Reshaping a minibinder against a ricin B lectin domain

A glutamate on a helix of the target meets both a tyrosine and an arginine from the binder, making a charged landmark beside a strip of greasy side chains. The target is a ricin B lectin domain-containing protein from Halieaceae, and the binder is a helical miniprotein of 89 residues. All structures and binding outcomes described here are computed, and none has been measured.

Target sequence: MMKRIFFVSAMYLAFTAPAQAVEFNTDALKSMQEEGHKIVAESQGARSYKASNGECLDFKGNGLLLAKCNDKKNSQNWTMDDKQRLVANNGRCIGGSNLQECSNAKAQKWTHDGQQRLISNARKCLQPQGNPPESGARVVAGNCSKSDHLVWK

Starting binder: SEAERRLARAERAIRFHEELIAALERDAPDEEIEELERQAAEAVESVEEMLRENGVDVEPYVVPPGAPAYLYRRFLDILRRLAEQLAAQ

The two are predicted to dock like this:
């Protein structure tokens, strides 16, 4: 099923209508439409992150962990926002080894690099504990390396 | 009045988005989130229908399920701006 945000083509309607019960500001409607496009584009970038043991990045409370991948679990759906933060479905951000209120801290800025690691601007890599990680492993920000257990697919 | 009915559609969409955001932020069960997503989407469709009835050419557009709370909050800001225009009538 396709889902849509409403968009308004105000140019033709605002100029020619006789006295209408509703008057819409053409520039405001265009601005709302443009913002709606950005919102949908950003939401389509939401994804899961799969660790080397085949489990997915998840959270419980403020803690990060691996869990069996499940497309229907909203806690496994992550958005990289326009400030490079990894945002959970509840709107909190990964900062270091935990979910936190979103801020501009370096520990909340992440890059999914060409080696598929999640590296923060605090120079730490998001990684499950253990190599190879066990089922349900805690996820922490630790020292970066080229180890396979730092890879997120 | 017709102006009151138009505003009521926007206010209903605002309320469901506020409920959805609150549910997301408190880590509500997935079933609750999914139902609120459905209700929020239906409320937006009603707003789009109202806009078309008033001569505004609107293509339907729906936020995909699974969007995080902050994106629904930005969309809520759009609905609030629309409600302000309707309330000024």
């Amino acid at each position: 099923m396709m889902k849509r945000i409403f968009f308004v083509s105000a140019m033709y309607l605002a100029f020619t209508a006789p006295a209408q019960a509703v008057e819409f500001n053409t520039d405001a409607l265009k601005s709302m439409q443009e913002e709606g496009h950005k919102i949908v584009a950003e939401s389509q970038g939401a994804r899961s992150y799969k660790a080397s043991n085949g489990e997915c990045l998840d959270f419980k409370g403020n803690g990060l962990l691996l869990a069996k991948c499940n497309d229907k679990k909203n806690s496994q759906n992550w958005t990289m926002d326009d400030k490079q933060r990894l945002v959970a479905n509840n709107g909190r951000c990964i900062g270091g080894s935990n979910l936190q209120e979103c801020s501009n801290a370096k520990a909340q800025k992440w890059t999914h690099d060409g080696q598929q690691r999640l590296i923060s601007n605090a120079r730490k890599c998001l990684q499950p504990q253990g190599n190879p990680p066990e089922s349900g492993a805690r996820v922490v920000a630790g020292n970066c390396s080229k180890s396979d257990h730092l890879v997120w697919k | 009045s017709e102006a009151e009915r138009r505003l009521a559609r926007a206010e209903r969409a605002i309320r469901f988005h506020e409920e959805l955001i609150a549910a997301l932020e408190r880590d509500a069960p997935d079933e609750e989130i999914e139902e609120l997503e459905r209700q929020a989407a239906e409320a937006v469709e009603s707003v789009e229908e109202m806009l078309r009835e008033n001569g505004v050419d609107v293509e339907p557009y729906v936020v995909p399920p699974g969007a995080p709370a902050y994106l629904y909050r930005r969309f809520l800001d759009i609905l609030r701006r629309l409600a302000e225009q309707l309330a000024a009538q």

That glutamate is Glu42. The binder's third helix lies along the same target helix, covering Ile39 and Met32, and its far end reaches Phe24 in a target loop. The binder loop leading into the third helix passes the target's Val40, Ser43 and Asn77. Each mutant is compared with the current lead, initially the starting binder.

Carrying E59H and A69P, the binder is predicted to bind about as well as the current lead. In a shifted pose, loop position 59, formerly without a steady partner, rests against the target's His37 and makes a backbone hydrogen bond to it. Pro69, at the start of the third helix, touches the target's Asn89 but loses alanine's backbone hydrogen bond, as suits a residue with no amide hydrogen. Gain and loss may cancel, and neither mutation is kept.

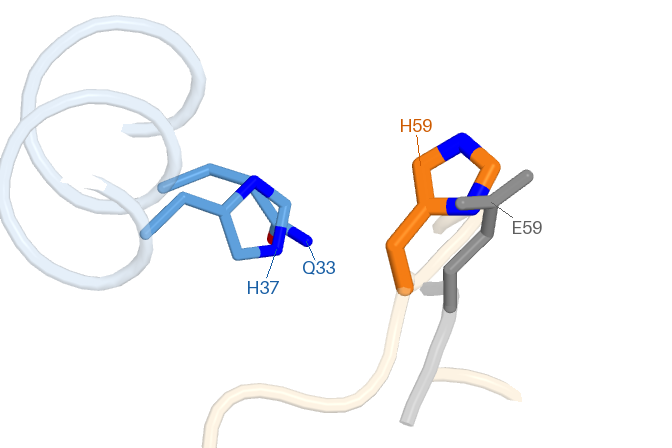
E59H near target Gln33 and His37, with the old binder laid onto the new pose, the old side chain gray, the new one orange and target residues blue. Only one of the repeated predictions is pictured each time, with dashes for its possible hydrogen bonds; the text follows the consensus of the predictions, so the two can differ.

For the G55D and Y70L mutant, we'd expect weaker binding than the current lead's. Loop position 55 has no steady target contact either way. Tyr70 hydrogen bonds to the target's Glu42 and lies against Val87, whereas leucine, shorter and without a hydroxyl, only grazes the surface. That loss is the likelier cause, though the pairing leaves it unproven.

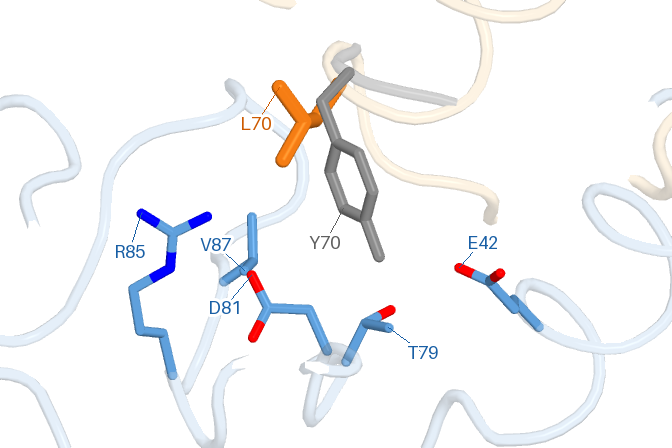
Y70L with target Glu42, Thr79, Asp81 and Val87.

The computed binding verdict on P68L is much worse. Pro68 sits just before the third helix, against the target's Thr79 and Asn89. With leucine there, the model cannot place the binder reliably. Proline's compact ring probably both fits this spot and holds the turn in shape.

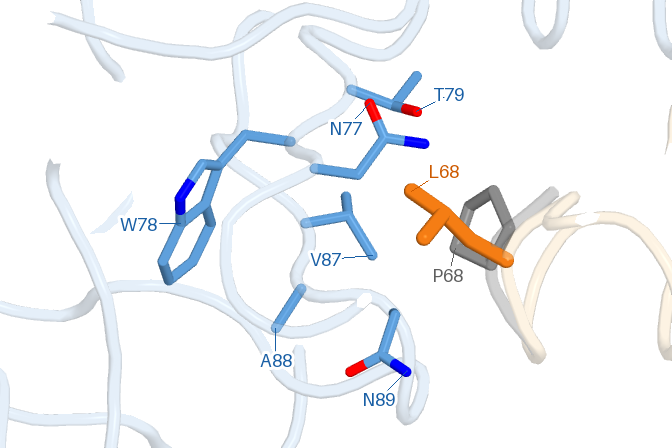
P68L with target Asn77, Thr79, Val87 and Asn89.

With V58Y, predicted binding is essentially unchanged. Val58, in the binder's loop, has no steady partner, while tyrosine reaches the target's Leu29 and Gln33 as the pose shifts. Added contact does not necessarily bring an advantage, and valine stays.

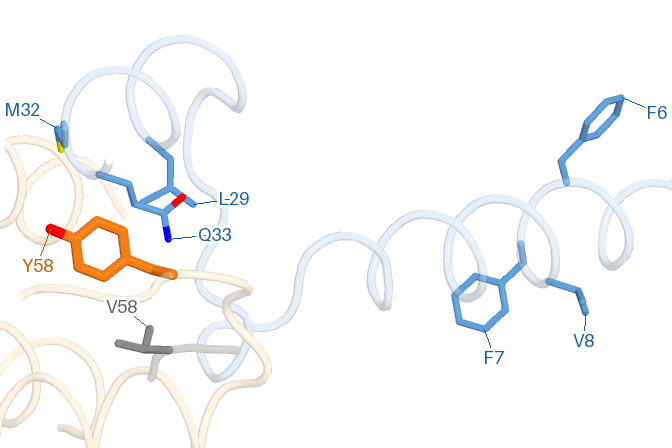
V58Y with target Leu29, Met32 and Gln33.

For the V62P and Y70D mutant, we'd expect far weaker binding than the current lead's. No trustworthy pose emerges. Val62 had no steady target contact, but proline could distort its loop. Aspartate at 70 removes the ring and would bring a negative charge near the target's Glu42. Either mutation could be responsible.

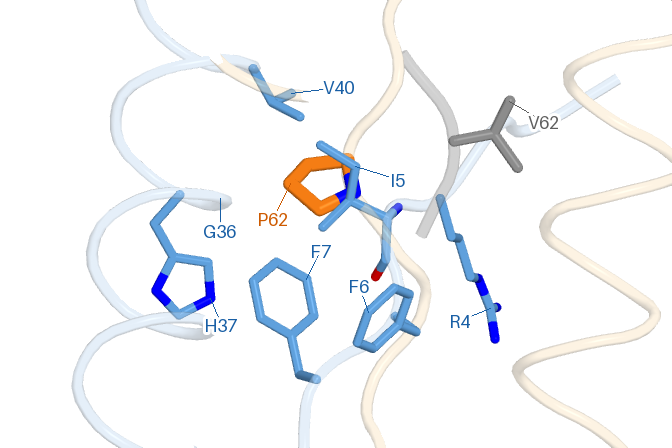
V62P near target Gly36, His37 and Val40, with the mutant laid onto the earlier pose.

The modelled verdict on L24F with A67L is a large loss of binding. The binder's Leu24, in the first helix, only brushes the target's Asn89 and Asn90, and its loop residue Ala67 brushes Ser43. With both enlarged, the complex has no dependable arrangement. Crowding is plausible: a light contact need not mean there is room to spare.

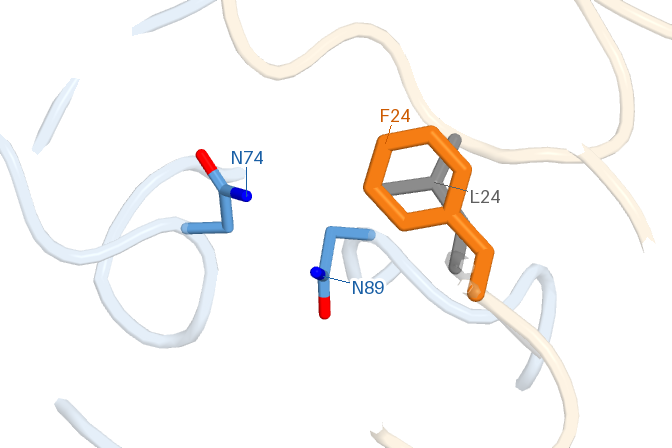
The binder's L24F with target Asn74 and Asn89.

Carrying R74Q, the binder is predicted to match the current lead. Arg74, in the third helix, forms salt bridges with the target's Glu35 and Glu42. Glutamine gives these up but still lies against Ile39, and the binder's Arg81 now pairs with Glu35, perhaps compensating. Arg74 is retained, though its salt bridges appear dispensable.

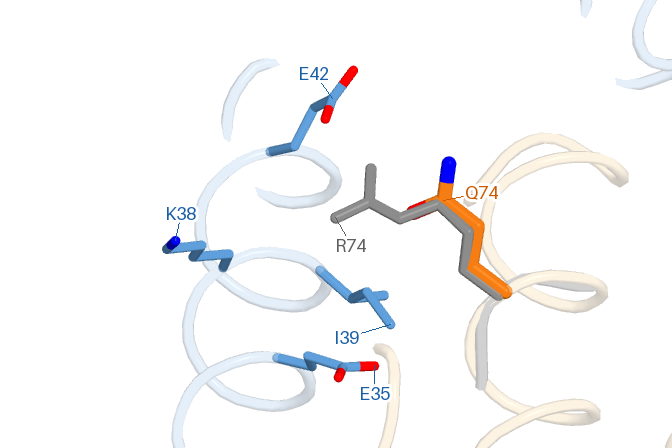
R74Q with target Glu35, Ile39 and Glu42.

For the L51Q mutant, we'd expect stronger binding than the current lead's. Leu51, in the second helix, lay against the target's Phe24. Glutamine instead meets Leu29 and hydrogen bonds to its backbone, something leucine's side chain cannot do. The pose shifts, and the binder's Glu59 and Pro60 gain backbone hydrogen bonds to the target helix, at Gln33 and His37 for the former and His37 for the latter. Some contacts with the target's Val22, Phe24 and Met32 are lost, so the benefit may lie in the new seating as a whole. This mutant becomes the current lead.

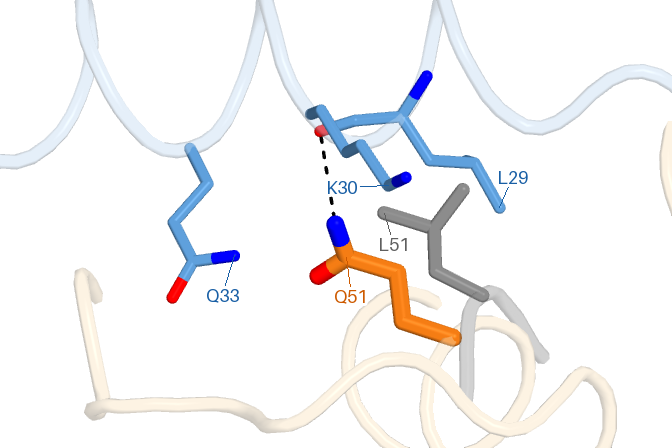
L51Q with target Leu29, Lys30 and Gln33, the old binder laid onto the new pose.

The predicted binding verdict on D27N is an improvement. This residue, in the loop after the first helix, hydrogen bonds to the target's Asn90 as either aspartate or asparagine. Its original salt bridge with the target's Arg92 is already absent in the current lead, so a neutral amide may be easier to accommodate. The contacts themselves do not explain the gain. D27N joins L51Q in the current lead.

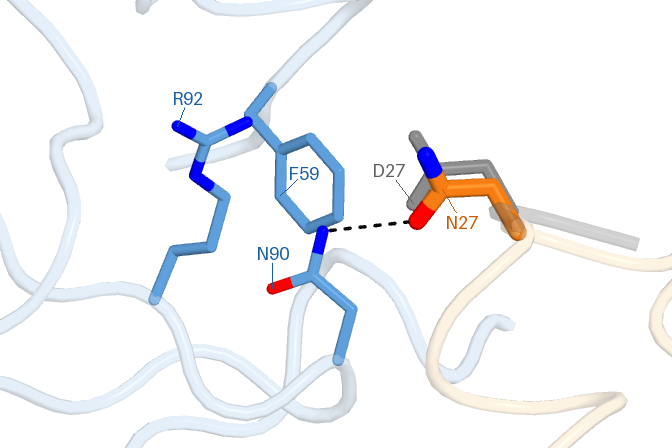
D27N with target Phe59, Asn90 and Arg92.

With E34V and G66L, predicted binding is greatly impaired. In the second helix, valine loses Glu34's faint contact with the target's Lys72. In the loop, Leu66 keeps glycine's backbone hydrogen bond to the target's Asn77 and adds contact with Asn74, but the binder's Asp30 loses its hydrogen bonds to Asn74. Leucine may intrude on this polar patch, although the two mutations cannot be separated.

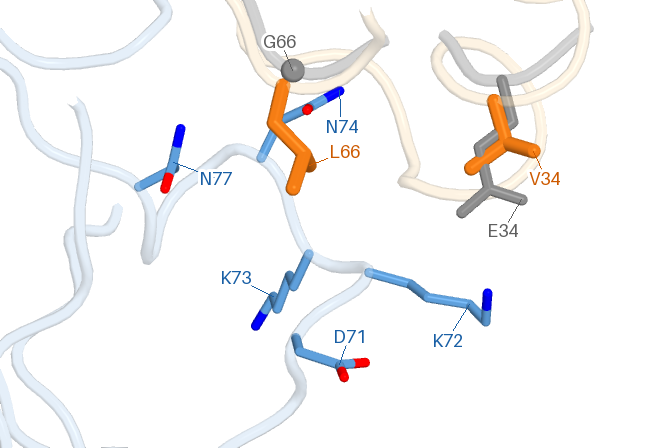
G66L and E34V with target Lys72, Asn74 and Asn77.

For the Y61P mutant, we'd expect much weaker binding than the current lead's. Tyr61 reaches from the binder's loop across the target's Met32, Gln33 and Gly36. Proline retains only Gly36, and neighboring Pro60 loses its backbone hydrogen bond to His37. In this setting the smaller ring seems to leave the target helix poorly covered.

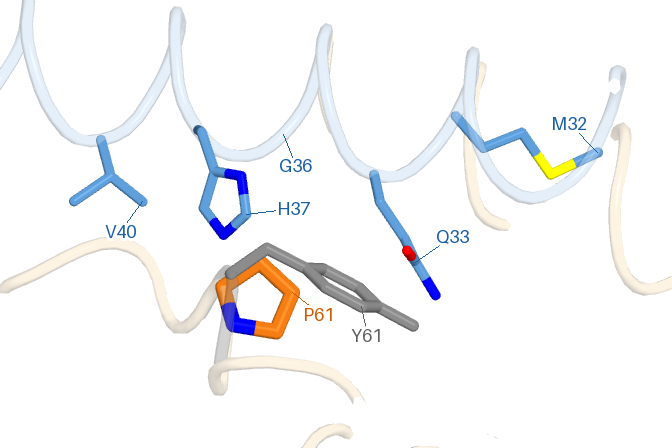
Y61P with target Met32, Gln33 and Gly36.

The computed verdict on V63I is steady binding. The loop's Val63 skims the target's Ile39, Val40 and Ser43, and the slightly longer isoleucine settles against Ile39. The extra carbon is apparently tolerated without being useful, so it is not kept.

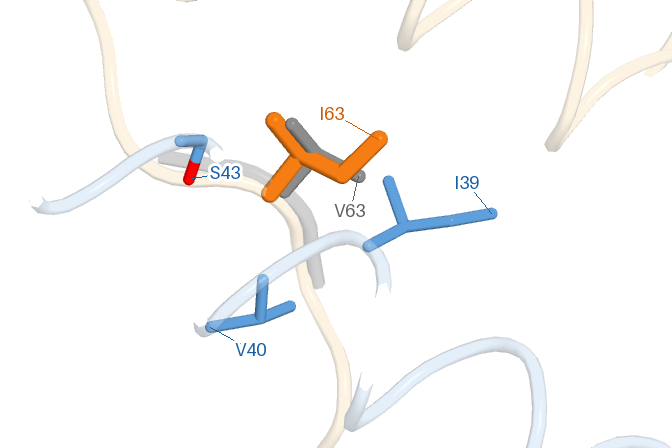
V63I with target Ile39, Val40 and Ser43.

Carrying V63I and L82F, the binder is predicted to fall far below the current lead in binding. Ile63 again touches the target's Ile39, and position 82, in the third helix, touches Met32 as either leucine or phenylalanine. Since V63I alone made little difference, L82F is the likely culprit, at least in this pairing. The contacts show no reason, though a rigid ring may fit poorly here.

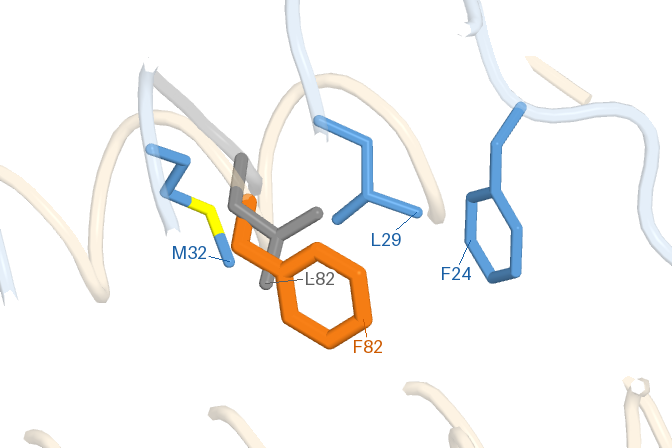
L82F with target Phe24, Leu29 and Met32.

For the E48Q and Y61P mutant, we'd expect stronger binding than the current lead's. Position 48, in the second helix, has no steady target contact before or after. Yet Pro61 now nestles against the target's Gly36, His37 and Val40, and the binder's Val58 engages Leu29, Lys30 and Gln33, while the loop's backbone hydrogen bonds to His37 disappear. Y61P alone fared badly, so E48Q makes the difference in its presence, perhaps because removing a charge lets the loop settle differently. E48Q is untested alone, and both mutations enter the current lead.

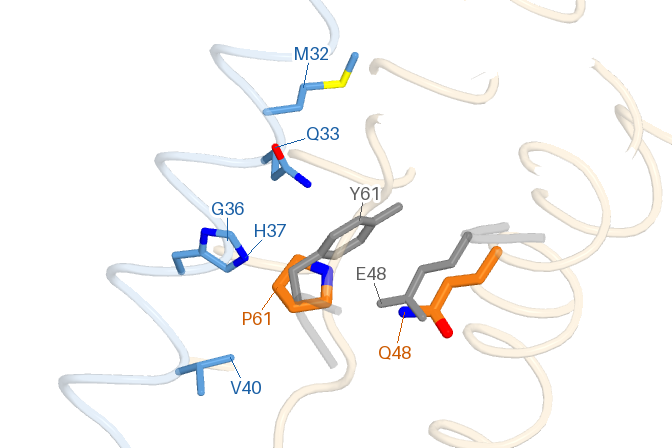
Y61P and E48Q with target Gln33, Gly36, His37 and Val40.

The modelled binding verdict on V58A is a steep decline. Val58 now lies across the target's Leu29, Lys30 and Gln33, whereas alanine hardly reaches Gln33. The binder's Pro61 and Pro64 also lose touch with the target's Val40. A residue that began without a partner seems to have become a support for the whole loop.

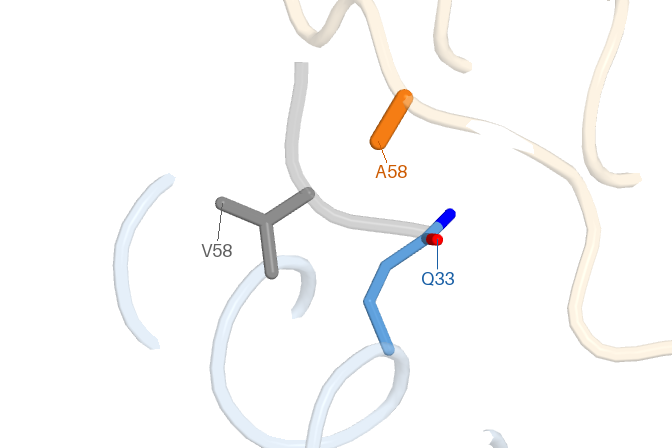
V58A with target Gln33, the old binder laid onto the new pose.

With L86F, predicted binding stays level with the current lead's. Near the end of the third helix, both side chains rest on the target's Phe24, and the binder's Leu82 gains contact with Met32. Either hydrophobic shape seems to serve, and leucine remains.

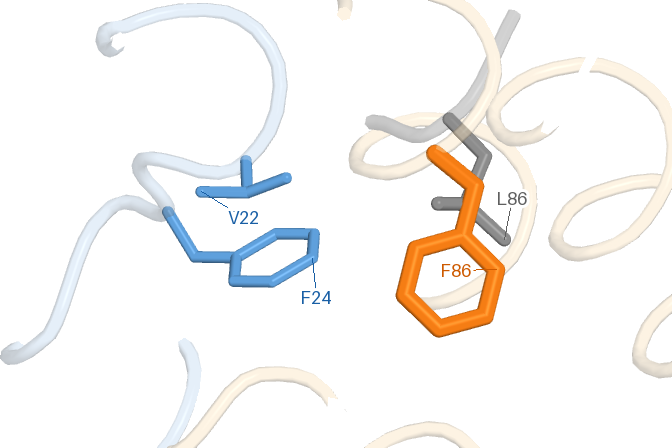
L86F with target Val22 and Phe24.

For the P64I mutant, we'd expect far weaker binding than the current lead's. Isoleucine preserves Pro64's contact with the target's Val40 and adds Gln44, so lost contact does not explain the result. Proline's restraint on the loop backbone may be what matters.

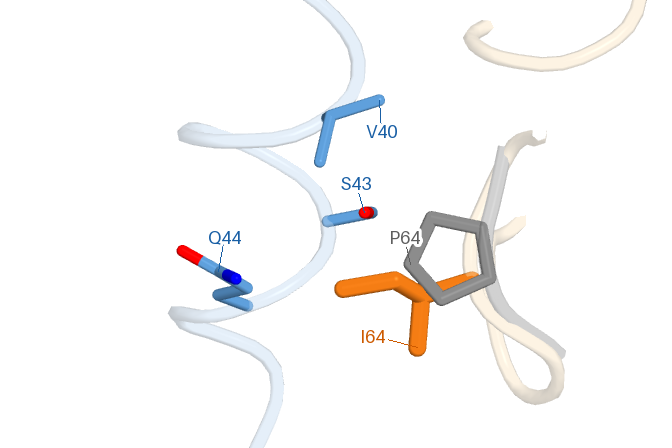
P64I with target Val40, Ser43 and Gln44.

The best design overall carries D27N, E48Q, L51Q and Y61P. It is predicted to bind far better than the starting binder, and its interface is modelled with confidence.

Final binder: SEAERRLARAERAIRFHEELIAALERNAPDEEIEELERQAAEAVESVQEMQRENGVDVEPPVVPPGAPAYLYRRFLDILRRLAEQLAAQ

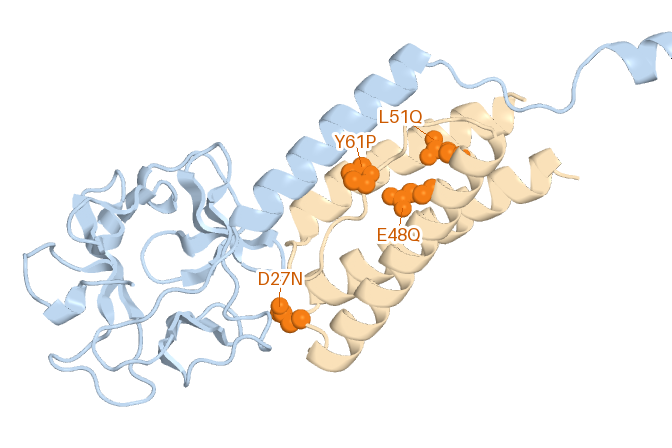
The final complex, with the target pale blue, the binder pale orange and side chains that differ from the start as orange spheres.

The predictions favor a binder that covers the target's helix with both a helix and a closely fitted loop. On the binder's third helix, Leu71, Phe75 and Ile78 supply hydrophobic cover for the target's Ile39 and Met32, while Leu82 and Leu86 meet Phe24. Tyr70 offers a ring and a hydrogen bond to the target's Glu42 and seems worth keeping, although it was only changed alongside other residues. Binder position 74 accepts glutamine as well as arginine.

In the binder's loop, the predictions favor more bulk than alanine at 58, with valine sufficient, and proline at 64 and 68. Proline at 61 is favored only together with Gln48. Neutral amides are also preferred at binder positions 27 and 51, although Gln51 has no steady target contact in the final model. Gly66 and Asp30 maintain hydrogen bonds to the target's Asn77 and Asn74. The changes to avoid are replacing Pro64 or Pro68 with larger aliphatic residues and, less certainly because they came in pairs, adding bulk at binder positions 24, 66, 67 and 82.